# Minibinder variants against acyl carrier protein

The target was acyl carrier protein from Bacillales.

Target sequence: MSRKQLLSLLYDIMNTQMELSAIESFSEEARLNEDLYLDSIMLLELLLHLEMEGGFQIPDEDIKPKNFQTVGSLVDFLLAKQEVTG

Starting binder: SLEEDEELLRQVIGDVRAVRVKSPGERRIKQELVNAQEAIMADKSLSIKEKKKRIRAAIRAYFRRIAELKNQ

The two are predicted to dock like this:
């Protein structure tokens, strides 16, 4: 998936599936915890949706809070997961 | 690291306990998750890595059960 497609997928998951109240703050620069108010359980819910709808595999070793600080860093992580097969 | 994994687990447990429930069905499902987390964390035979794996599995089951409840 492209960067634009991943951003759209994240928006749809956060807005429709998770009903995130702070969705108006969504941007690449938005901090997942501080700006979108994703706590650690909501982050795991988001990753579950990404695995089921996006086809990603996210091993437990990769789930580190510092790696998922912003929407942009999450997209960078997801793009890197796709490039391993290249 | 082990220290990062322990901090993640502590954050997850705190967040689970803070979840606001909207119905008696959701309260029961949340309580089952809380109970599972407590049992996992109390099990001295489990490494931190195994605790992390089992807590993630319990959270996945929690979300599945919530989705099933909303489809009734």
């Amino acid at each position: 998936m492209s960067r634009k497609q991943l951003l759209s997928l994240l928006y749809d998951i956060m807005n429709t599936q998770m009903e995130l109240s702070a969705i108006e703050s969504f941007s690449e620069e938005a901090r997942l915890n501080e700006d979108l108010y994703l706590d650690s359980i909501m982050l795991l819910e988001l990753l579950l949706h990404l695995e089921m709808e996006g086809g990603f595999q996210i091993p437990d070793e990769d789930i580190k809070p510092k790696n998922f600080q912003t929407v942009g860093s999450l997209v960078d992580f997801l793009l890197a997961k796709q490039e391993v097969t290249g | 690291s082990l220290e990062e994994d322990e901090e993640l687990l502590r954050q997850v447990i705190g967040d689970v306990r803070a979840v606001r429930v909207k119905s008696p069905g959701e309260r029961r499902i949340k309580q089952e998750l809380v109970n599972a987390q407590e049992a996992i964390m109390a099990d001295k035979s489990l490494s931190i890595k195994e605790k992390k794996k089992r807590i993630r599995a319990a959270i996945r089951a929690y979300f599945r059960r919530i989705a099933e409840l909303k489809n009734q």

All structures and effects on binding were computational predictions, not measurements.

1. When binder Asp15 was mutated to Ala and Phe63 to Met, predicted binding fell below that of the template (the best design so far, here the starting binder). Asp15, on helix 1, had hydrogen-bonded to target Ser40, while Phe63, on helix 3, had rested against target Ile41, Glu45 and Leu48. The variant could not be placed reliably, and the two effects could not be separated.

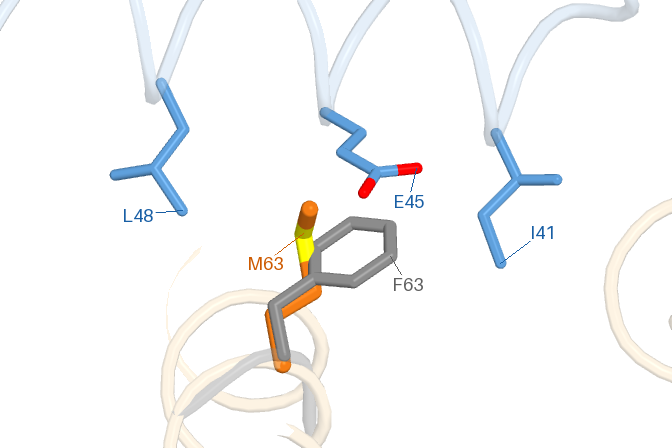
Phe63 to Met on the template's pose, with the old side chain gray, the new one orange, and target Ile41, Glu45 and Leu48 blue. In every panel, a dashed line is a polar contact in that particular model; the text follows the consensus of the predictions, so the two can differ.

2. Asp15 to Leu with Arg56 to Leu was predicted to destabilize binding. Arg56, on helix 3, had formed salt bridges with target Glu51 and Asp60 and a hydrogen bond to the backbone of target Ile58. No dependable pose emerged, but a leucine side chain can supply none of these bonds.

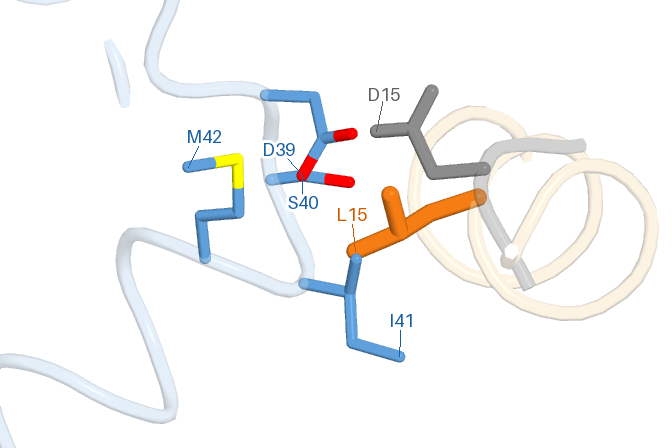
Asp15 to Leu on the template's pose, beside target Asp39, Ser40 and Ile41.

3. The design carrying Leu8 to Thr underperformed the template in predicted binding. Leu8, on helix 1, had only grazed target Ser40, Ile63 and Pro65, and the variant's placement was uncertain. Such faint contacts did not explain the loss, although threonine's lower helix propensity may have contributed.

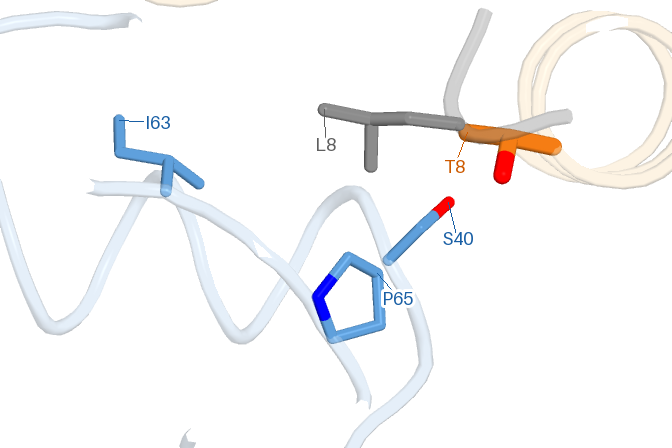
Leu8 to Thr near target Ser40, Ile63 and Pro65.

4. For Asp15 to Leu alone, computed binding was weaker than the template's, with no reliable pose. The mutation removed a negative charge near target Asp39, but also the group that hydrogen-bonded to target Ser40. This polar spot probably suited a purely hydrophobic side chain poorly.

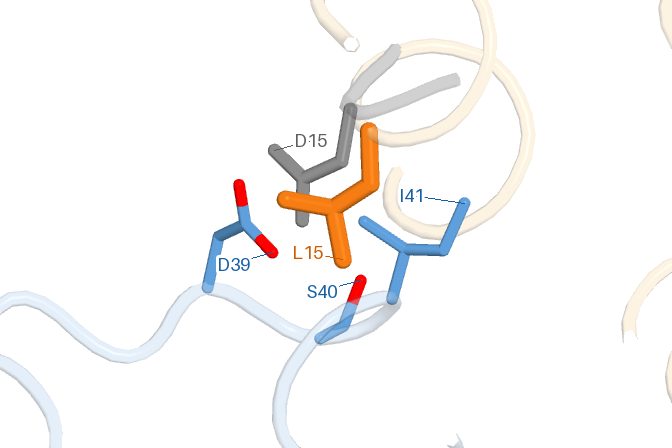
Asp15 to Leu on the template's pose, with target Asp39, Ser40 and Ile41.

5. With Asp15 to Leu and Arg56 to Met, modelled binding trailed the template's. Methionine kept much of arginine's length but offered no charge to target Glu51 and Asp60. Its own effect remained unclear, because the pose was uncertain and Leu15 had been unfavorable alone.

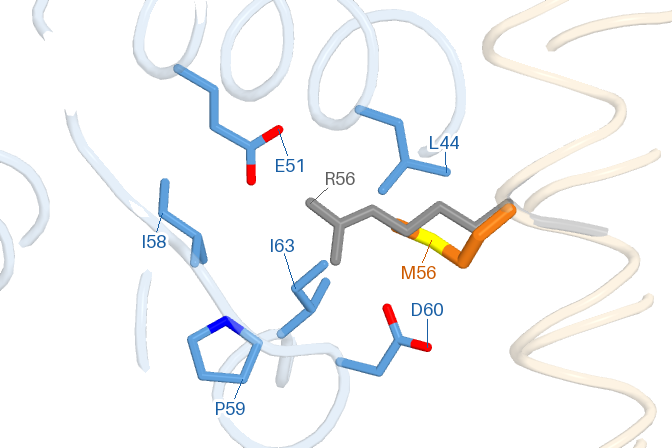
Arg56 to Met on the template's pose, near target Glu51, Ile58, Asp60 and Ile63.

6. When Ile59 was mutated to Val, predicted binding rose sharply. Ile59, on helix 3, had contacted target Leu44, whereas valine reached both Leu44 and Ile41 of the target. Trimming a methyl group may have let the helix settle better against this hydrophobic patch. This design became the template.

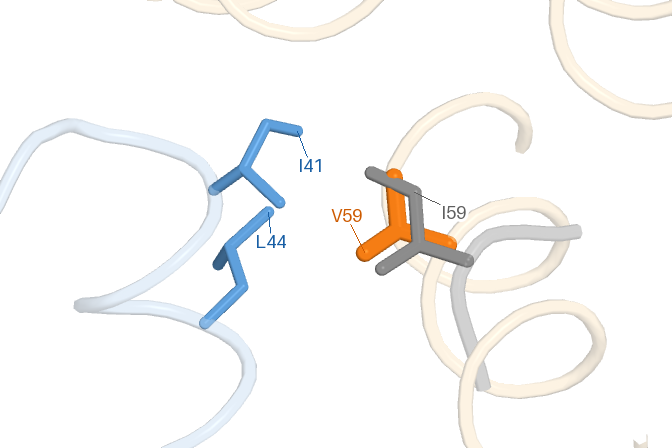
Ile59 to Val beside target Ile41 and Leu44.

7. Lys52 to Gly was predicted to be strongly destabilizing for binding. Lys52, on helix 3, had hydrogen-bonded to the target backbone at Asp60 and Ile63, while glycine made no lasting contact. Binder Arg56 also lost its contacts with target Glu51, Ile58 and Ile63, though it gained one with target Leu44. The lysine may therefore have helped position its neighbor.

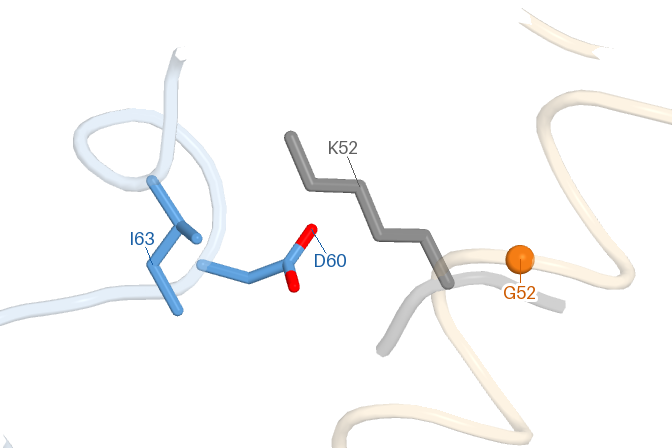
Lys52 to Gly near target Asp60 and Ile63.

8. The design carrying Phe63 to Met fell far short of the template in computed binding. Methionine still met target Ile41 and Glu45, but binder Val59 lost touch with target Ile41. New salt bridges from binder Glu4 to target Lys64 and Lys66 did not compensate. The rigid aromatic ring plausibly supported the local packing better than a flexible chain.

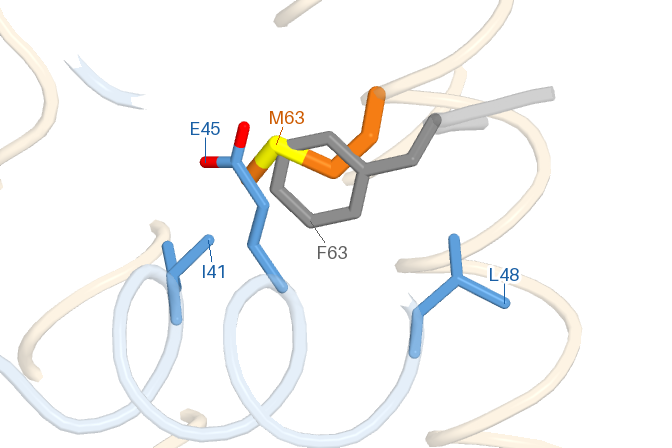
Phe63 to Met beside target Ile41, Glu45 and Leu48.

9. For Lys52 to Phe with Arg56 to Tyr, expected binding was far weaker than the template's, and no trustworthy pose was found. Both mutations removed positive charge near target Asp60. Aromatic rings were probably poor substitutes for the earlier salt bridges and hydrogen bonds to the target backbone.

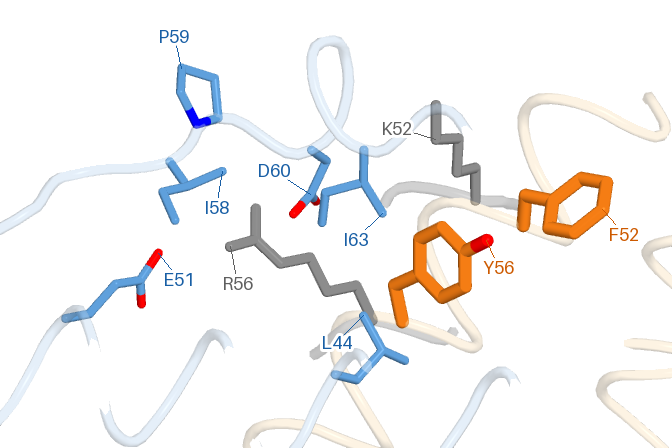
Lys52 to Phe and Arg56 to Tyr near target Glu51, Ile58, Asp60 and Ile63.

10. With Glu4 to Ser and Phe63 to Ile, predicted binding lagged far behind the template's. On helix 1, Ser4 only brushed target Pro65, against which Glu4 had rested. Binder Ile63 touched target Glu45 and Leu48 but lost the ring's contact with target Ile41. This fitted a preference for phenylalanine, although neither mutation was isolated.

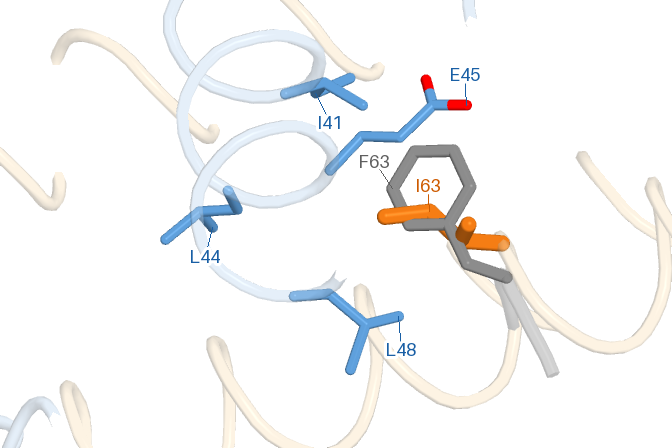
Phe63 to Ile among target Ile41, Leu44, Glu45 and Leu48.

11. When Val16 was mutated to Arg, modelled binding dropped steeply. Val16, on helix 1, had lain against target Ile41. The variant had no convincing pose, but a long, charged side chain probably fitted that hydrophobic contact badly.

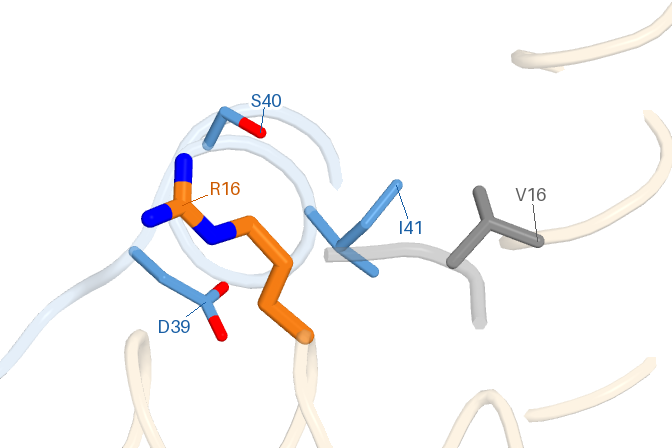
Val16 to Arg on the template's pose, near target Asp39, Ser40 and Ile41.

12. Asp15 to Met with Phe63 to Leu was computed to destabilize binding greatly. The pair removed both the carboxylate bonded to target Ser40 and the ring lying on target Ile41 and Glu45. Either loss could have mattered, and the new contacts could not be established.

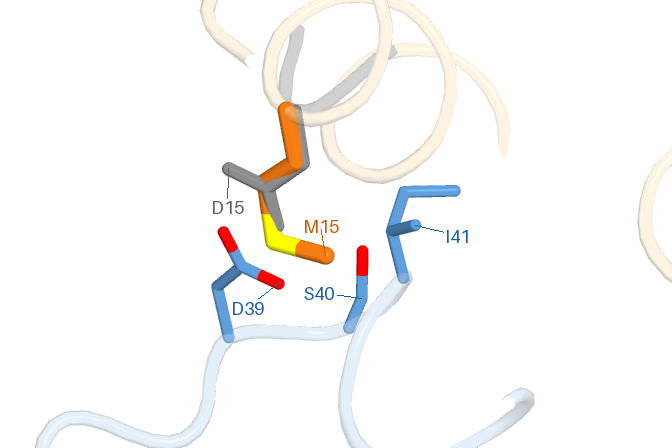
Asp15 to Met on the template's pose, beside target Asp39, Ser40 and Ile41.

13. The design carrying Val12 to Ile and Asp15 to Pro greatly underperformed the template in predicted binding, with no reliable placement. The Val12 backbone and Asp15 had both hydrogen-bonded to target Ser40. Proline lacks the amide hydrogen used in helical bonding and may have distorted this part of helix 1.

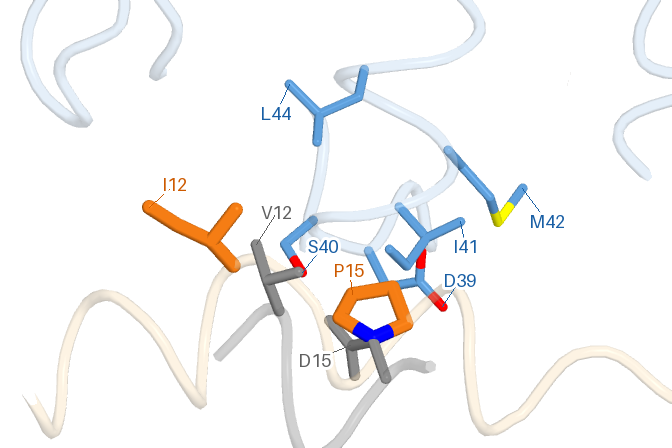
Val12 to Ile and Asp15 to Pro on the template's pose, near target Asp39, Ser40, Ile41 and Leu44.

14. For Leu8 to Ala with Asp15 to Arg, computed binding was much weaker than the template's, and the pose was uncertain. Alanine was probably too short to keep leucine's contact with target Ile63. Arginine might have attracted target Asp39, but any such benefit did not rescue the pair.

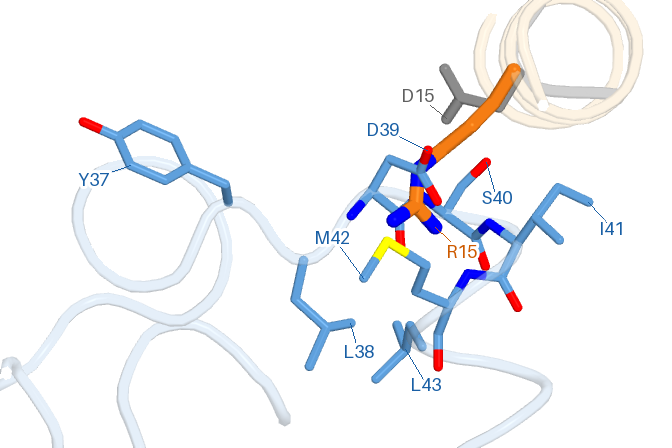
Asp15 to Arg on the template's pose, with target residues including Asp39, Ser40 and Ile41.

15. With Leu8 to Trp and Val12 to Leu, predicted binding far surpassed the template's. Leu8 had rested on target Ile63, and Trp8 extended that coverage to target Leu44 and Pro65. Leu12 kept the backbone hydrogen bond to target Ser40 and added packing against target Ser40, Ile41 and Leu44. Binder Val19 and Tyr62 reached target Ile41 as Val59 left it, and binder Gln11 lost its bond to target Ser40. The larger side chains probably buried more hydrophobic surface, though neither could be credited alone. This design became the template.

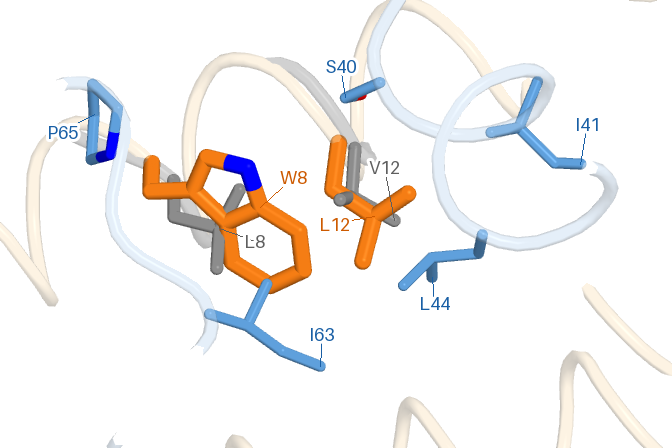
Leu8 to Trp and Val12 to Leu beside target Ser40, Ile41, Leu44, Ile63 and Pro65.

16. When Leu12 was mutated to Pro and Asp15 to Ala, expected binding fell sharply. Pro12 merely skimmed target Asp39, Ala15 held no consistent contact, and both positions lost their hydrogen bonds to target Ser40. The binder shifted, its Trp8 and Gln11 bonding to that serine instead, while its Arg60 lost a salt bridge with target Glu51. Proline may have disturbed helix 1.

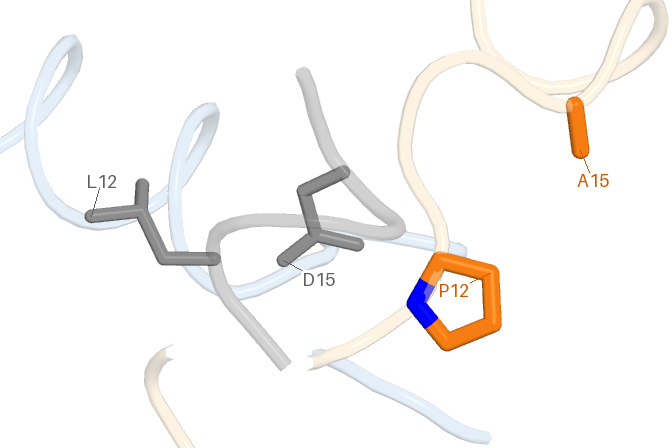
Leu12 to Pro and Asp15 to Ala, with the template laid onto the variant's pose.

17. Leu12 to Met with Asp15 to His was predicted to stabilize binding. Met12 lay against target Ser40 and Ile41, and His15 against target Asp39 and Ile41. Neither kept a hydrogen bond to target Ser40, so those bonds appeared dispensable here. The pose shifted, bringing binder Arg56 and Arg60 onto target Leu44 and Val59 back onto target Ile41. Binder Trp8 left target Leu44 and Ile63, and binder Val19 left target Ile41. Histidine may have relieved repulsion from target Asp39 while remaining polar, but its contribution was not isolated. Both mutations were kept.

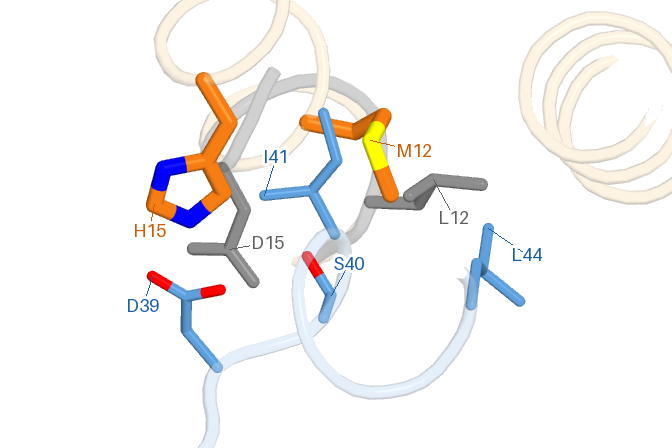
Leu12 to Met and Asp15 to His near target Asp39, Ser40, Ile41 and Leu44.

Design 17 was the best overall, with far stronger predicted binding than the starting binder and a confidently modelled interface. It carried Leu8 to Trp, Val12 to Met, Asp15 to His and Ile59 to Val.

Final sequence: SLEEDEEWLRQMIGHVRAVRVKSPGERRIKQELVNAQEAIMADKSLSIKEKKKRIRAAVRAYFRRIAELKNQ

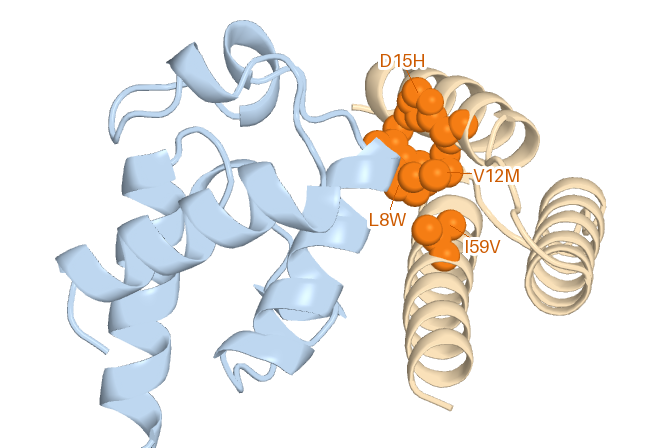
The final complex, with the target pale blue, the binder pale orange and the side chains that differ from the start as orange spheres.

The predictions favored close hydrophobic packing around target Ile41 and Leu44. On binder helix 3, this meant a compact valine at position 59 and phenylalanine at 63. On helix 1, it meant large nonpolar side chains at 8 and 12, accompanied by histidine at 15 beside target Asp39, although these gains came only from paired mutations.

They also favored positive charge facing the target's acidic edge, where binder Arg56 ended up paired with target Asp60, and binder Arg60 and Arg64 with target Glu51. Lysine was preferred to glycine at 52, though it was not among the final contacts. The predictions disfavored threonine at 8, leucine at 15, arginine at 16 and methionine at 63, as well as combinations that removed Arg56 or put proline into helix 1.